Designing a Minibinder against a YdhG-like Domain-Containing Protein

The target is a YdhG-like domain-containing protein from the Parcubacteria group, and the sequence shown may be only one domain of it.

Target sequence: MMSIANQNTMSSEKTQKNMQKPKNIIKRFLAWIGLKEKIHNNESLPPLFKENEIWWSYIGENVGVEINGKDQKFTRPVFVFKKYDKYSFLGLPLTTKPKTGSWFAPITFIGINQNVVLSQGRVYDYRRFKEKIGELDEKDSKIIRDMYFKLHNIAEKNRPPVISDRSRG

The binder is a 73-residue minibinder built from helices.

Starting design: SAEQANEELVNFYFELVSLAETPAQYREVARNLFKHLRKVRKRNPKQWRDLYKRSKKKLKKVKARLAREAAAQ

All the structures here are computed models, and every effect on binding comes from a calculated interface score, not from an experiment.

How does the starting design sit? Its first two helices lie against target strands and the loops beside them. On helix 1, Phe12 rests on the target's Trp56, Pro77 and Ile133, while Leu16 and Leu19 cover Ile112, with Leu16 also touching Ile110 and Leu19 touching Thr96. Tyr13 meets Ile110. Charged residues work around this greasy patch: Glu15 forms a salt bridge with Lys70 and a hydrogen bond to Thr96, and Glu8 pairs with Lys130 and lies against Lys73, which Gln4 also touches. From helix 2, Glu28, Val29 and Asn32 reach the strand and loop around Ile110, Gly111 and Ile112. This is the first parent sequence.

1. Problem: On helix 1, the variant E15I replaces a negatively charged side chain with a branched, greasy one. Does the interface accept it?
Solution: No, the modelled interaction gets much weaker, and the parent sequence stays. In the parent, Glu15 pairs with the target's Lys70 and hydrogen-bonds to Thr96. The model of the variant is too uncertain to show what Ile15 touches. A likely reason for the loss is that isoleucine has no charge to offer a lysine.

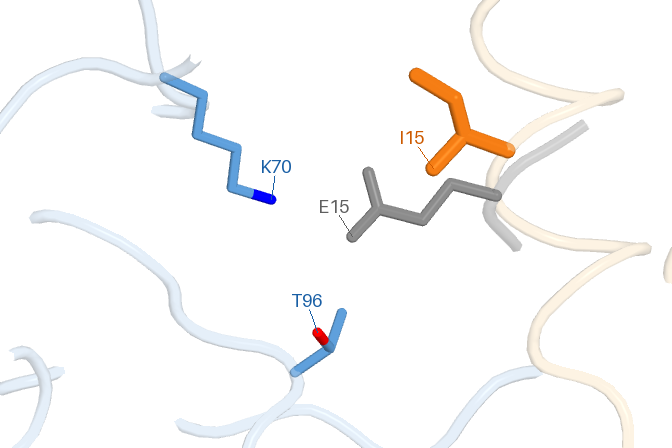
Close-up of E15I with the target's Lys70 and Thr96; the old side chain is gray, the new one orange and the target's residues blue. These views use one predicted model apiece and draw its polar contacts as dashes; the text counts only contacts that most of the models share.

2. Problem: One position earlier on the same helix, F14Q trades an aromatic ring for a polar amide. What follows?
Solution: Predicted affinity is lower, so the substitution is dropped. Phe14 has no lasting contact with the target, and Gln14 has no reliably modelled position, so the contacts do not explain the result. Perhaps the greasy ring helps hold the binder's own helices together, a job that suits glutamine poorly.

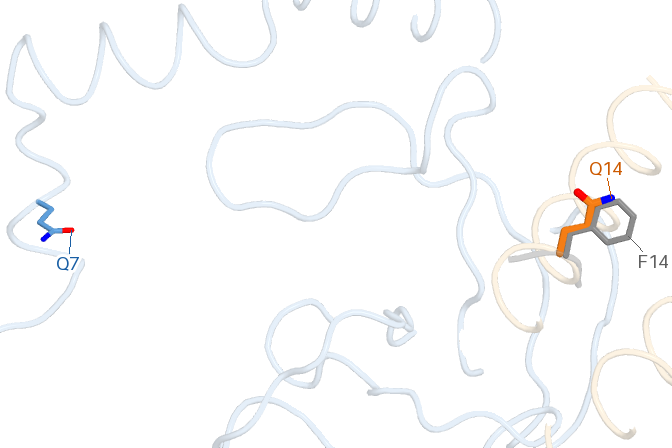
Close-up of F14Q with the target's Gln7.

3. Problem: On helix 3, K53R exchanges one positively charged side chain for another. Does it matter?
Solution: Hardly; the substitution is predicted to be tolerated, with no real change, and the parent sequence is kept. Neither Lys53 nor Arg53 holds a steady contact with the target. The variant's model does show a new hydrogen bond between the binder's Glu8 and the target's Trp56, but no overall gain comes with it. A like-for-like charge swap away from the interface probably has little to alter.

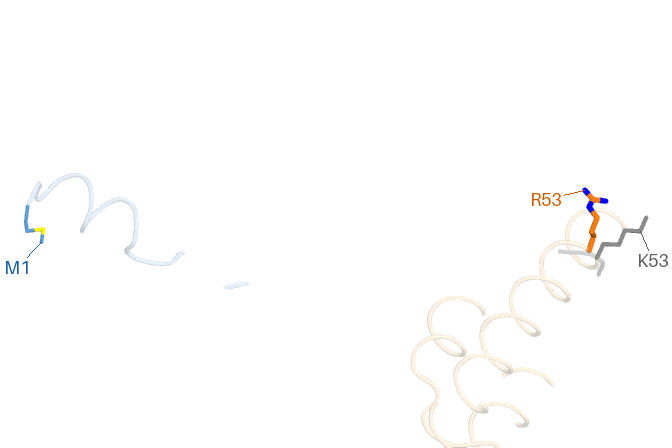
Close-up of K53R with the target's Met1.

4. Problem: L9N, on helix 1, puts a polar amide where a greasy leucine stands. Can the design absorb that?
Solution: It cannot, by this prediction: affinity decreases sharply, and Leu9 stays. In the parent sequence Leu9 only grazes the target's Glu131, and Asn9 cannot be placed with confidence. So slight a contact does not account for so large a loss. One inference is that this position needs a greasy side chain for its surroundings as a whole.

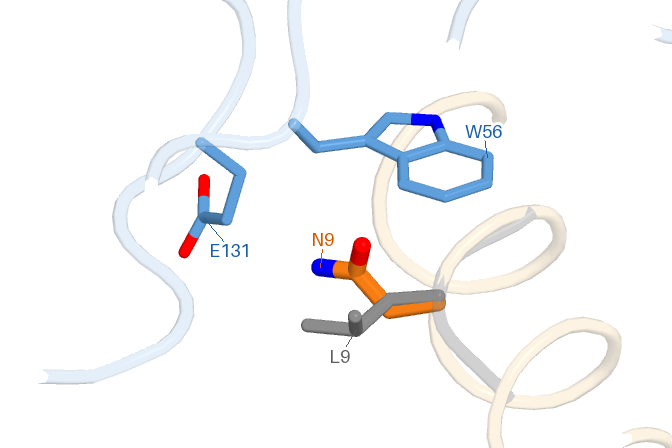
Close-up of L9N, laid onto the earlier design's pose, with the target's Trp56 and Glu131.

5. Problem: V29Y gives helix 2 a large aromatic side chain in place of a small, greasy one. Is bigger better?
Solution: Here the larger residue is predicted to be severely damaging, and the parent sequence remains. Val29 sits against the target's Ile112. No dependable placement emerges for Tyr29, so its contacts are unknown. The likeliest reason is size: tyrosine may need more room than this spot allows.

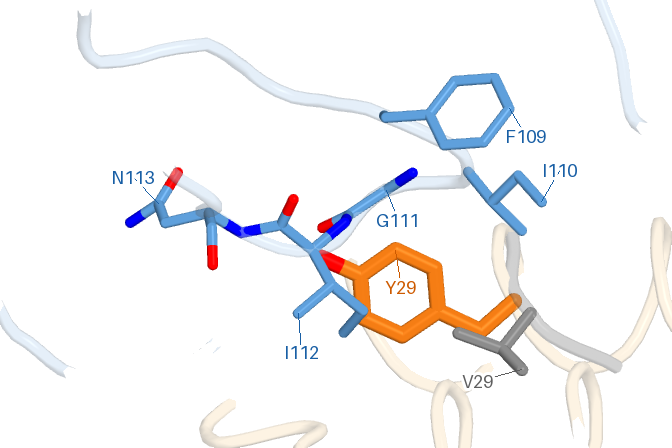
Close-up of V29Y, laid onto the earlier design's pose, with the target's Phe109, Ile110, Gly111, Ile112 and Asn113.

6. Problem: Position 53 on helix 3 comes up again, this time as K53F, which removes the charge and adds a ring. Does the more drastic swap tell?
Solution: Predicted affinity is essentially unchanged, and Lys53 is retained. Like lysine and arginine before it, Phe53 makes no steady contact with the target. That fits a position outside the interface, where neither charge nor aromaticity has much to act on.

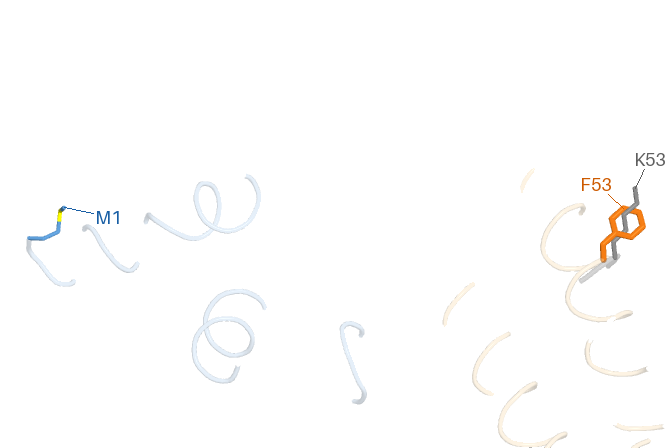
Close-up of K53F with the target's Met1.

7. Problem: E8K, on helix 1, reverses a charge from negative to positive. How does the target respond?
Solution: The modelled interaction gets far weaker, and the substitution goes no further. Glu8 lies against the target's Lys73 and forms a salt bridge with Lys130. The new residue's own contacts cannot be read from an uncertain model. Still, a lysine facing two lysines would be expected to meet repulsion where glutamate finds attraction.

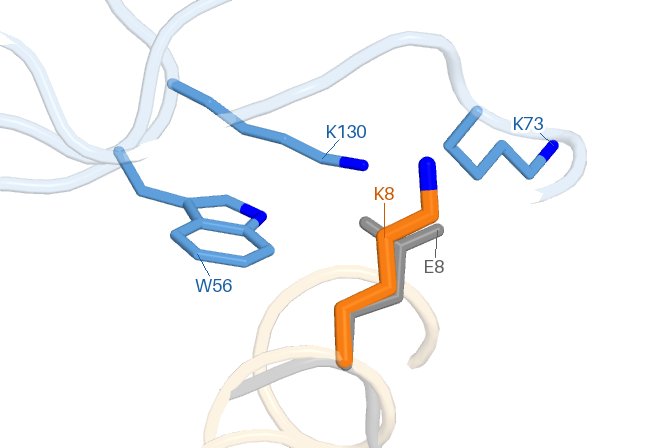
Close-up of E8K, laid onto the earlier design's pose, with the target's Trp56, Lys73 and Lys130.

8. Problem: N32H, on helix 2, swaps a polar amide for a somewhat larger polar ring. Is there anything to gain?
Solution: Nothing appreciable; the change is predicted to be tolerated, and Asn32 is kept. Asparagine packs against the target's Ile110, and so does histidine. With the same neighbor touched by another polar side chain, a similar score is unsurprising.

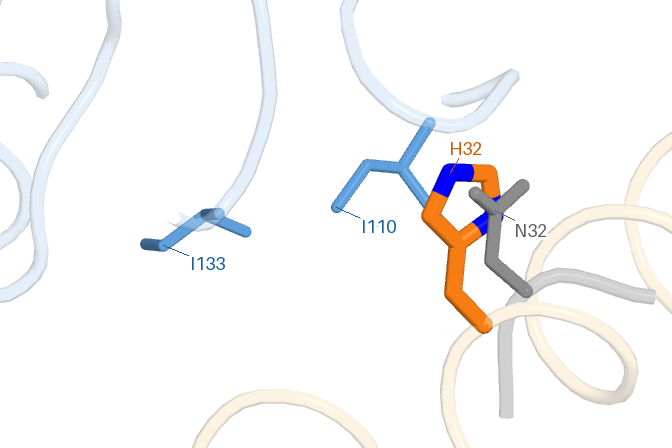
Close-up of N32H with the target's Ile110 and Ile133.

9. Problem: Y13I, on helix 1, gives up an aromatic ring for a smaller, greasy side chain. Will a greasy replacement do?
Solution: It will not, according to the model: predicted affinity is much lower, and Tyr13 stays. Tyrosine rests on the target's Ile110, whereas Ile13 has no trustworthy placement. Isoleucine is greasy enough for such a neighbor, so the inferred cause is the loss of the ring and its reach.

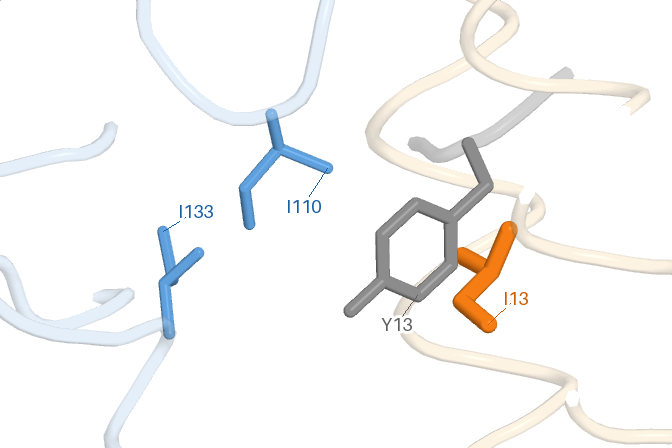
Close-up of Y13I with the target's Ile110 and Ile133.

10. Problem: H36F, on helix 2, replaces a polar ring with a greasy one. Which does this position prefer?
Solution: Phenylalanine is predicted to be advantageous, a clear gain, and H36F is carried into the new parent sequence. His36 has no steady target contact, while Phe36 packs against the target's Glu131. Elsewhere, the binder's Glu8 now touches Asp71 and hydrogen-bonds to the backbone of Gln72 and Lys73, though Phe12 loses its contact with Ile133. The new greasy contact plausibly helps, but the shifts around it may contribute too.

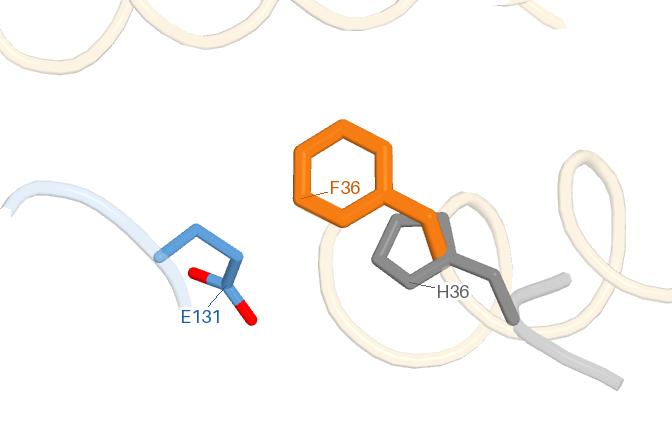
Close-up of H36F with the target's Glu131.

11. Problem: L19H, on helix 1, puts a polar ring in place of leucine. Can histidine fill in?
Solution: Predicted affinity falls steeply, and the parent sequence, now with Phe36, is unchanged. Leu19 covers the target's Thr96 and Ile112. His19 is not modelled reliably enough to list its contacts. A polar ring is probably a poor partner for Ile112, which a greasy leucine suits well.

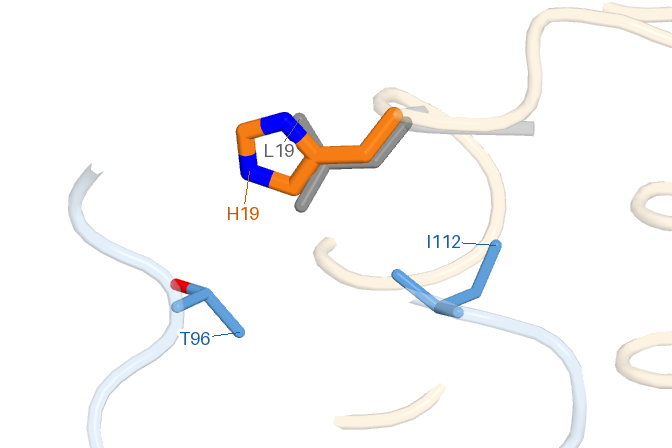
Close-up of L19H with the target's Thr96 and Ile112.

12. Problem: A2D, near the start of helix 1, turns a small, neutral side chain into a negatively charged one. What might a charge do here?
Solution: It brings a large predicted increase in affinity, and A2D joins H36F in the parent sequence. Ala2 has no steady contact with the target, but Asp2 forms a salt bridge with Lys130. Opposite charges attract, which is the simplest explanation for the gain.

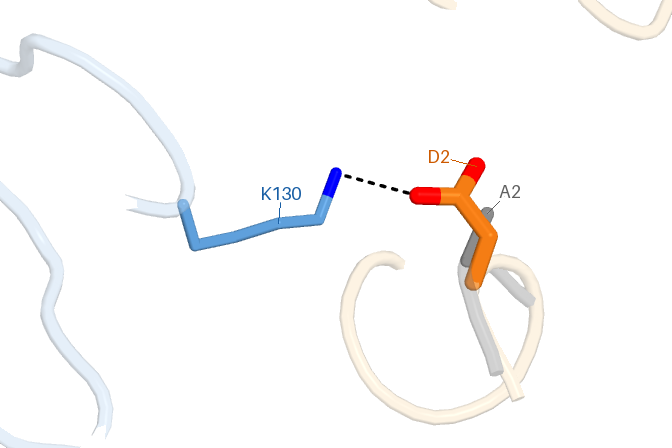
Close-up of A2D with the target's Lys130.

13. Problem: K39L, on helix 2, exchanges a positive charge for a greasy side chain. Is the charge needed?
Solution: It appears so, because the modelled interaction becomes much weaker, and Lys39 stays. In the current parent sequence Lys39 forms a salt bridge with the target's Glu131. The variant's interface is too poorly defined to show any substitute contact. Leucine carries no charge, so it cannot replace that pairing.

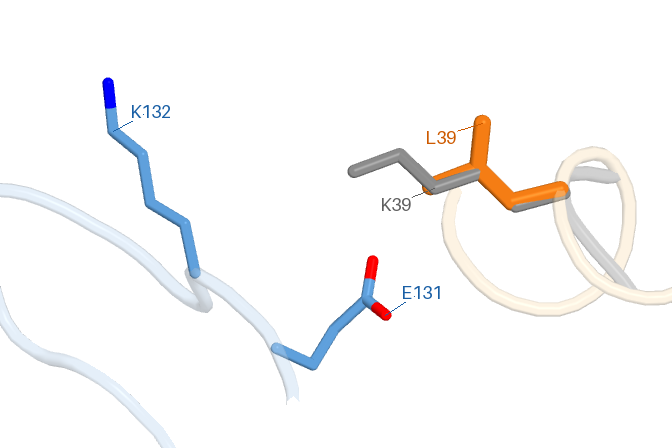
Close-up of K39L, laid onto the earlier design's pose, with the target's Glu131 and Lys132.

14. Problem: Position 15 on helix 1 returns with E15S, which installs a small polar side chain. Is polarity enough, without charge?
Solution: Apparently not: this variant too is predicted to be highly damaging, and it is set aside. Glu15 pairs with the target's Lys70, and it both hydrogen-bonds to and packs against Thr96. Ser15 has no confidently modelled contacts. Isoleucine and serine differ in size and polarity but share the lack of a negative charge, which is the likely common fault.

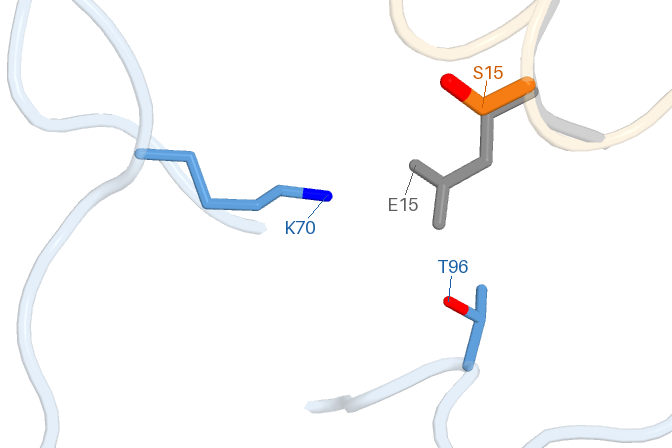
Close-up of E15S, laid onto the earlier design's pose, with the target's Lys70 and Thr96.

15. Problem: F12W, on helix 1, replaces one aromatic side chain with a larger one. Is there room for it?
Solution: There seems to be, since predicted affinity is clearly higher, and F12W enters the parent sequence beside H36F and A2D. Phe12 packs on the target's Trp56 and Pro77. Trp12 keeps both and adds Phe109, Ile110 and Ile133. The larger aromatic surface probably covers more of this greasy patch.

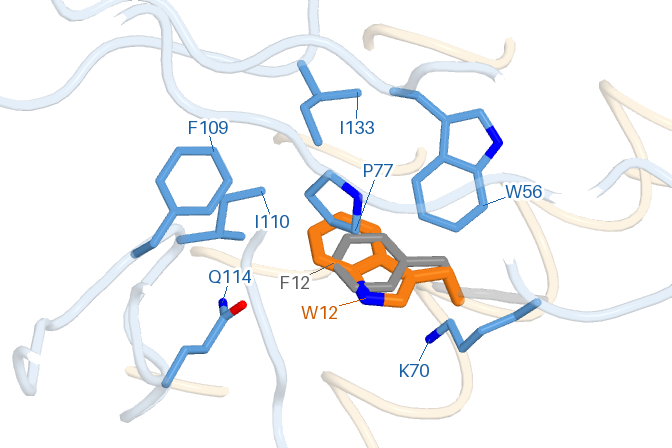
Close-up of F12W with the target's Trp56, Lys70, Pro77, Phe109, Ile110, Gln114 and Ile133.

16. Problem: F36E, on helix 2, revisits position 36 and swaps its greasy ring for a negative charge. What does the neighborhood make of it?
Solution: The substitution is predicted to be strongly damaging, so Phe36 remains. Phenylalanine packs against the target's Glu131; the placement of Glu36 is unclear. Two negative charges close together would be expected to repel, and the greasy contact would be lost as well.

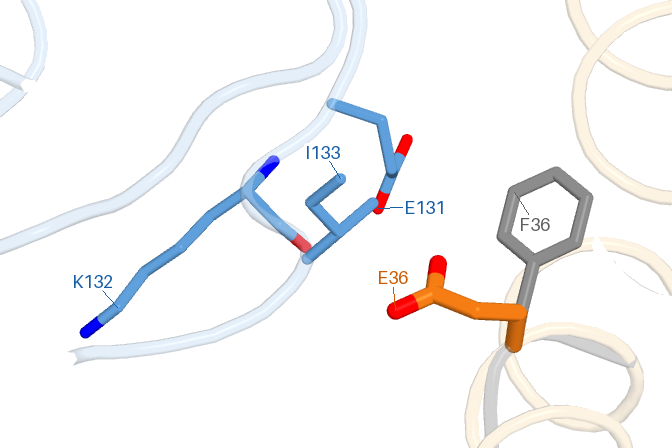
Close-up of F36E, laid onto the earlier design's pose, with the target's Glu131, Lys132 and Ile133.

17. Problem: L16F, on helix 1, puts a bulkier aromatic side chain in place of leucine. Does extra size pay here, as it does at position 12?
Solution: This time it does not; predicted affinity decreases greatly, and Leu16 is kept. Leucine packs on the target's Ile110 and Ile112, while the variant yields no dependable contacts for Phe16. Both residues are greasy, so the probable difficulty is the ring's size or shape.

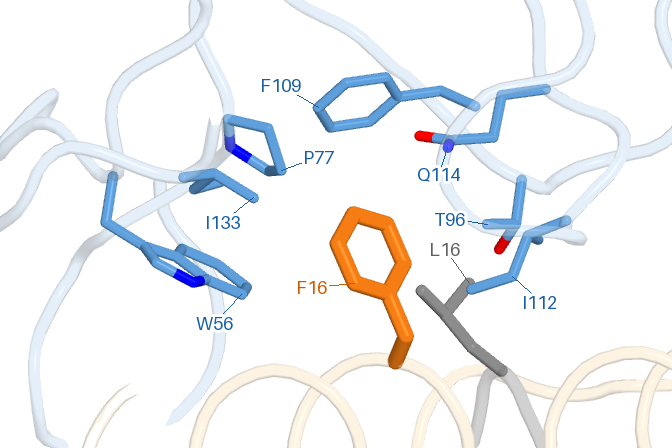
Close-up of L16F with the target's Trp56, Pro77, Thr96, Phe109, Ile112, Gln114 and Ile133.

The best design overall is therefore the starting sequence with A2D/F12W/H36F, and its predicted affinity is far higher than that of the start.

Final design: SDEQANEELVNWYFELVSLAETPAQYREVARNLFKFLRKVRKRNPKQWRDLYKRSKKKLKKVKARLAREAAAQ

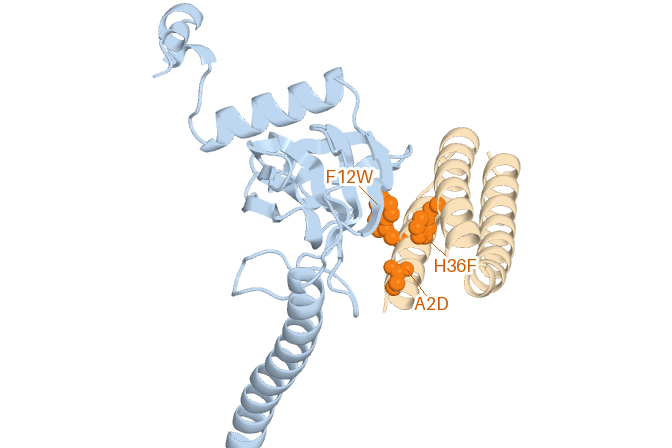
The whole final complex, with the target pale blue, the binder pale orange and the side chains that differ from the start as orange spheres.

What does this target want from a binder? The predictions favor a greasy center ringed by well-matched charges. At the center, position 12 favors a large aromatic residue, with tryptophan ahead of phenylalanine over Trp56, Pro77, Phe109, Ile110 and Ile133. Leucine is favored at 16 and 19 and valine at 29, where they cover Ile110, Ile112 and Thr96. The substitutions tried there suggest avoiding added bulk at 16 and 29 and a polar ring at 19. Tyrosine is preferred to isoleucine at 13, and leucine to asparagine at 9, though the reason at 9 is less certain.

Around that center, the target's lysines call for negative charge: Asp2 and Glu8 near Lys130, and Glu15 at Lys70. Neither a greasy nor a small polar residue replaces Glu15 in the models, and a positive charge at 8 is best avoided. The target's Glu131 asks for the opposite, a positive charge at 39, with phenylalanine at 36 favored over histidine and, by a wide margin, over glutamate.

Some positions are more forgiving. Asn32 can become histidine, and Lys53 can become arginine or phenylalanine, with little predicted effect. Distance from the target is no guarantee of freedom, however: Phe14 lacks a steady target contact, yet replacing it with glutamine is still predicted to cost affinity.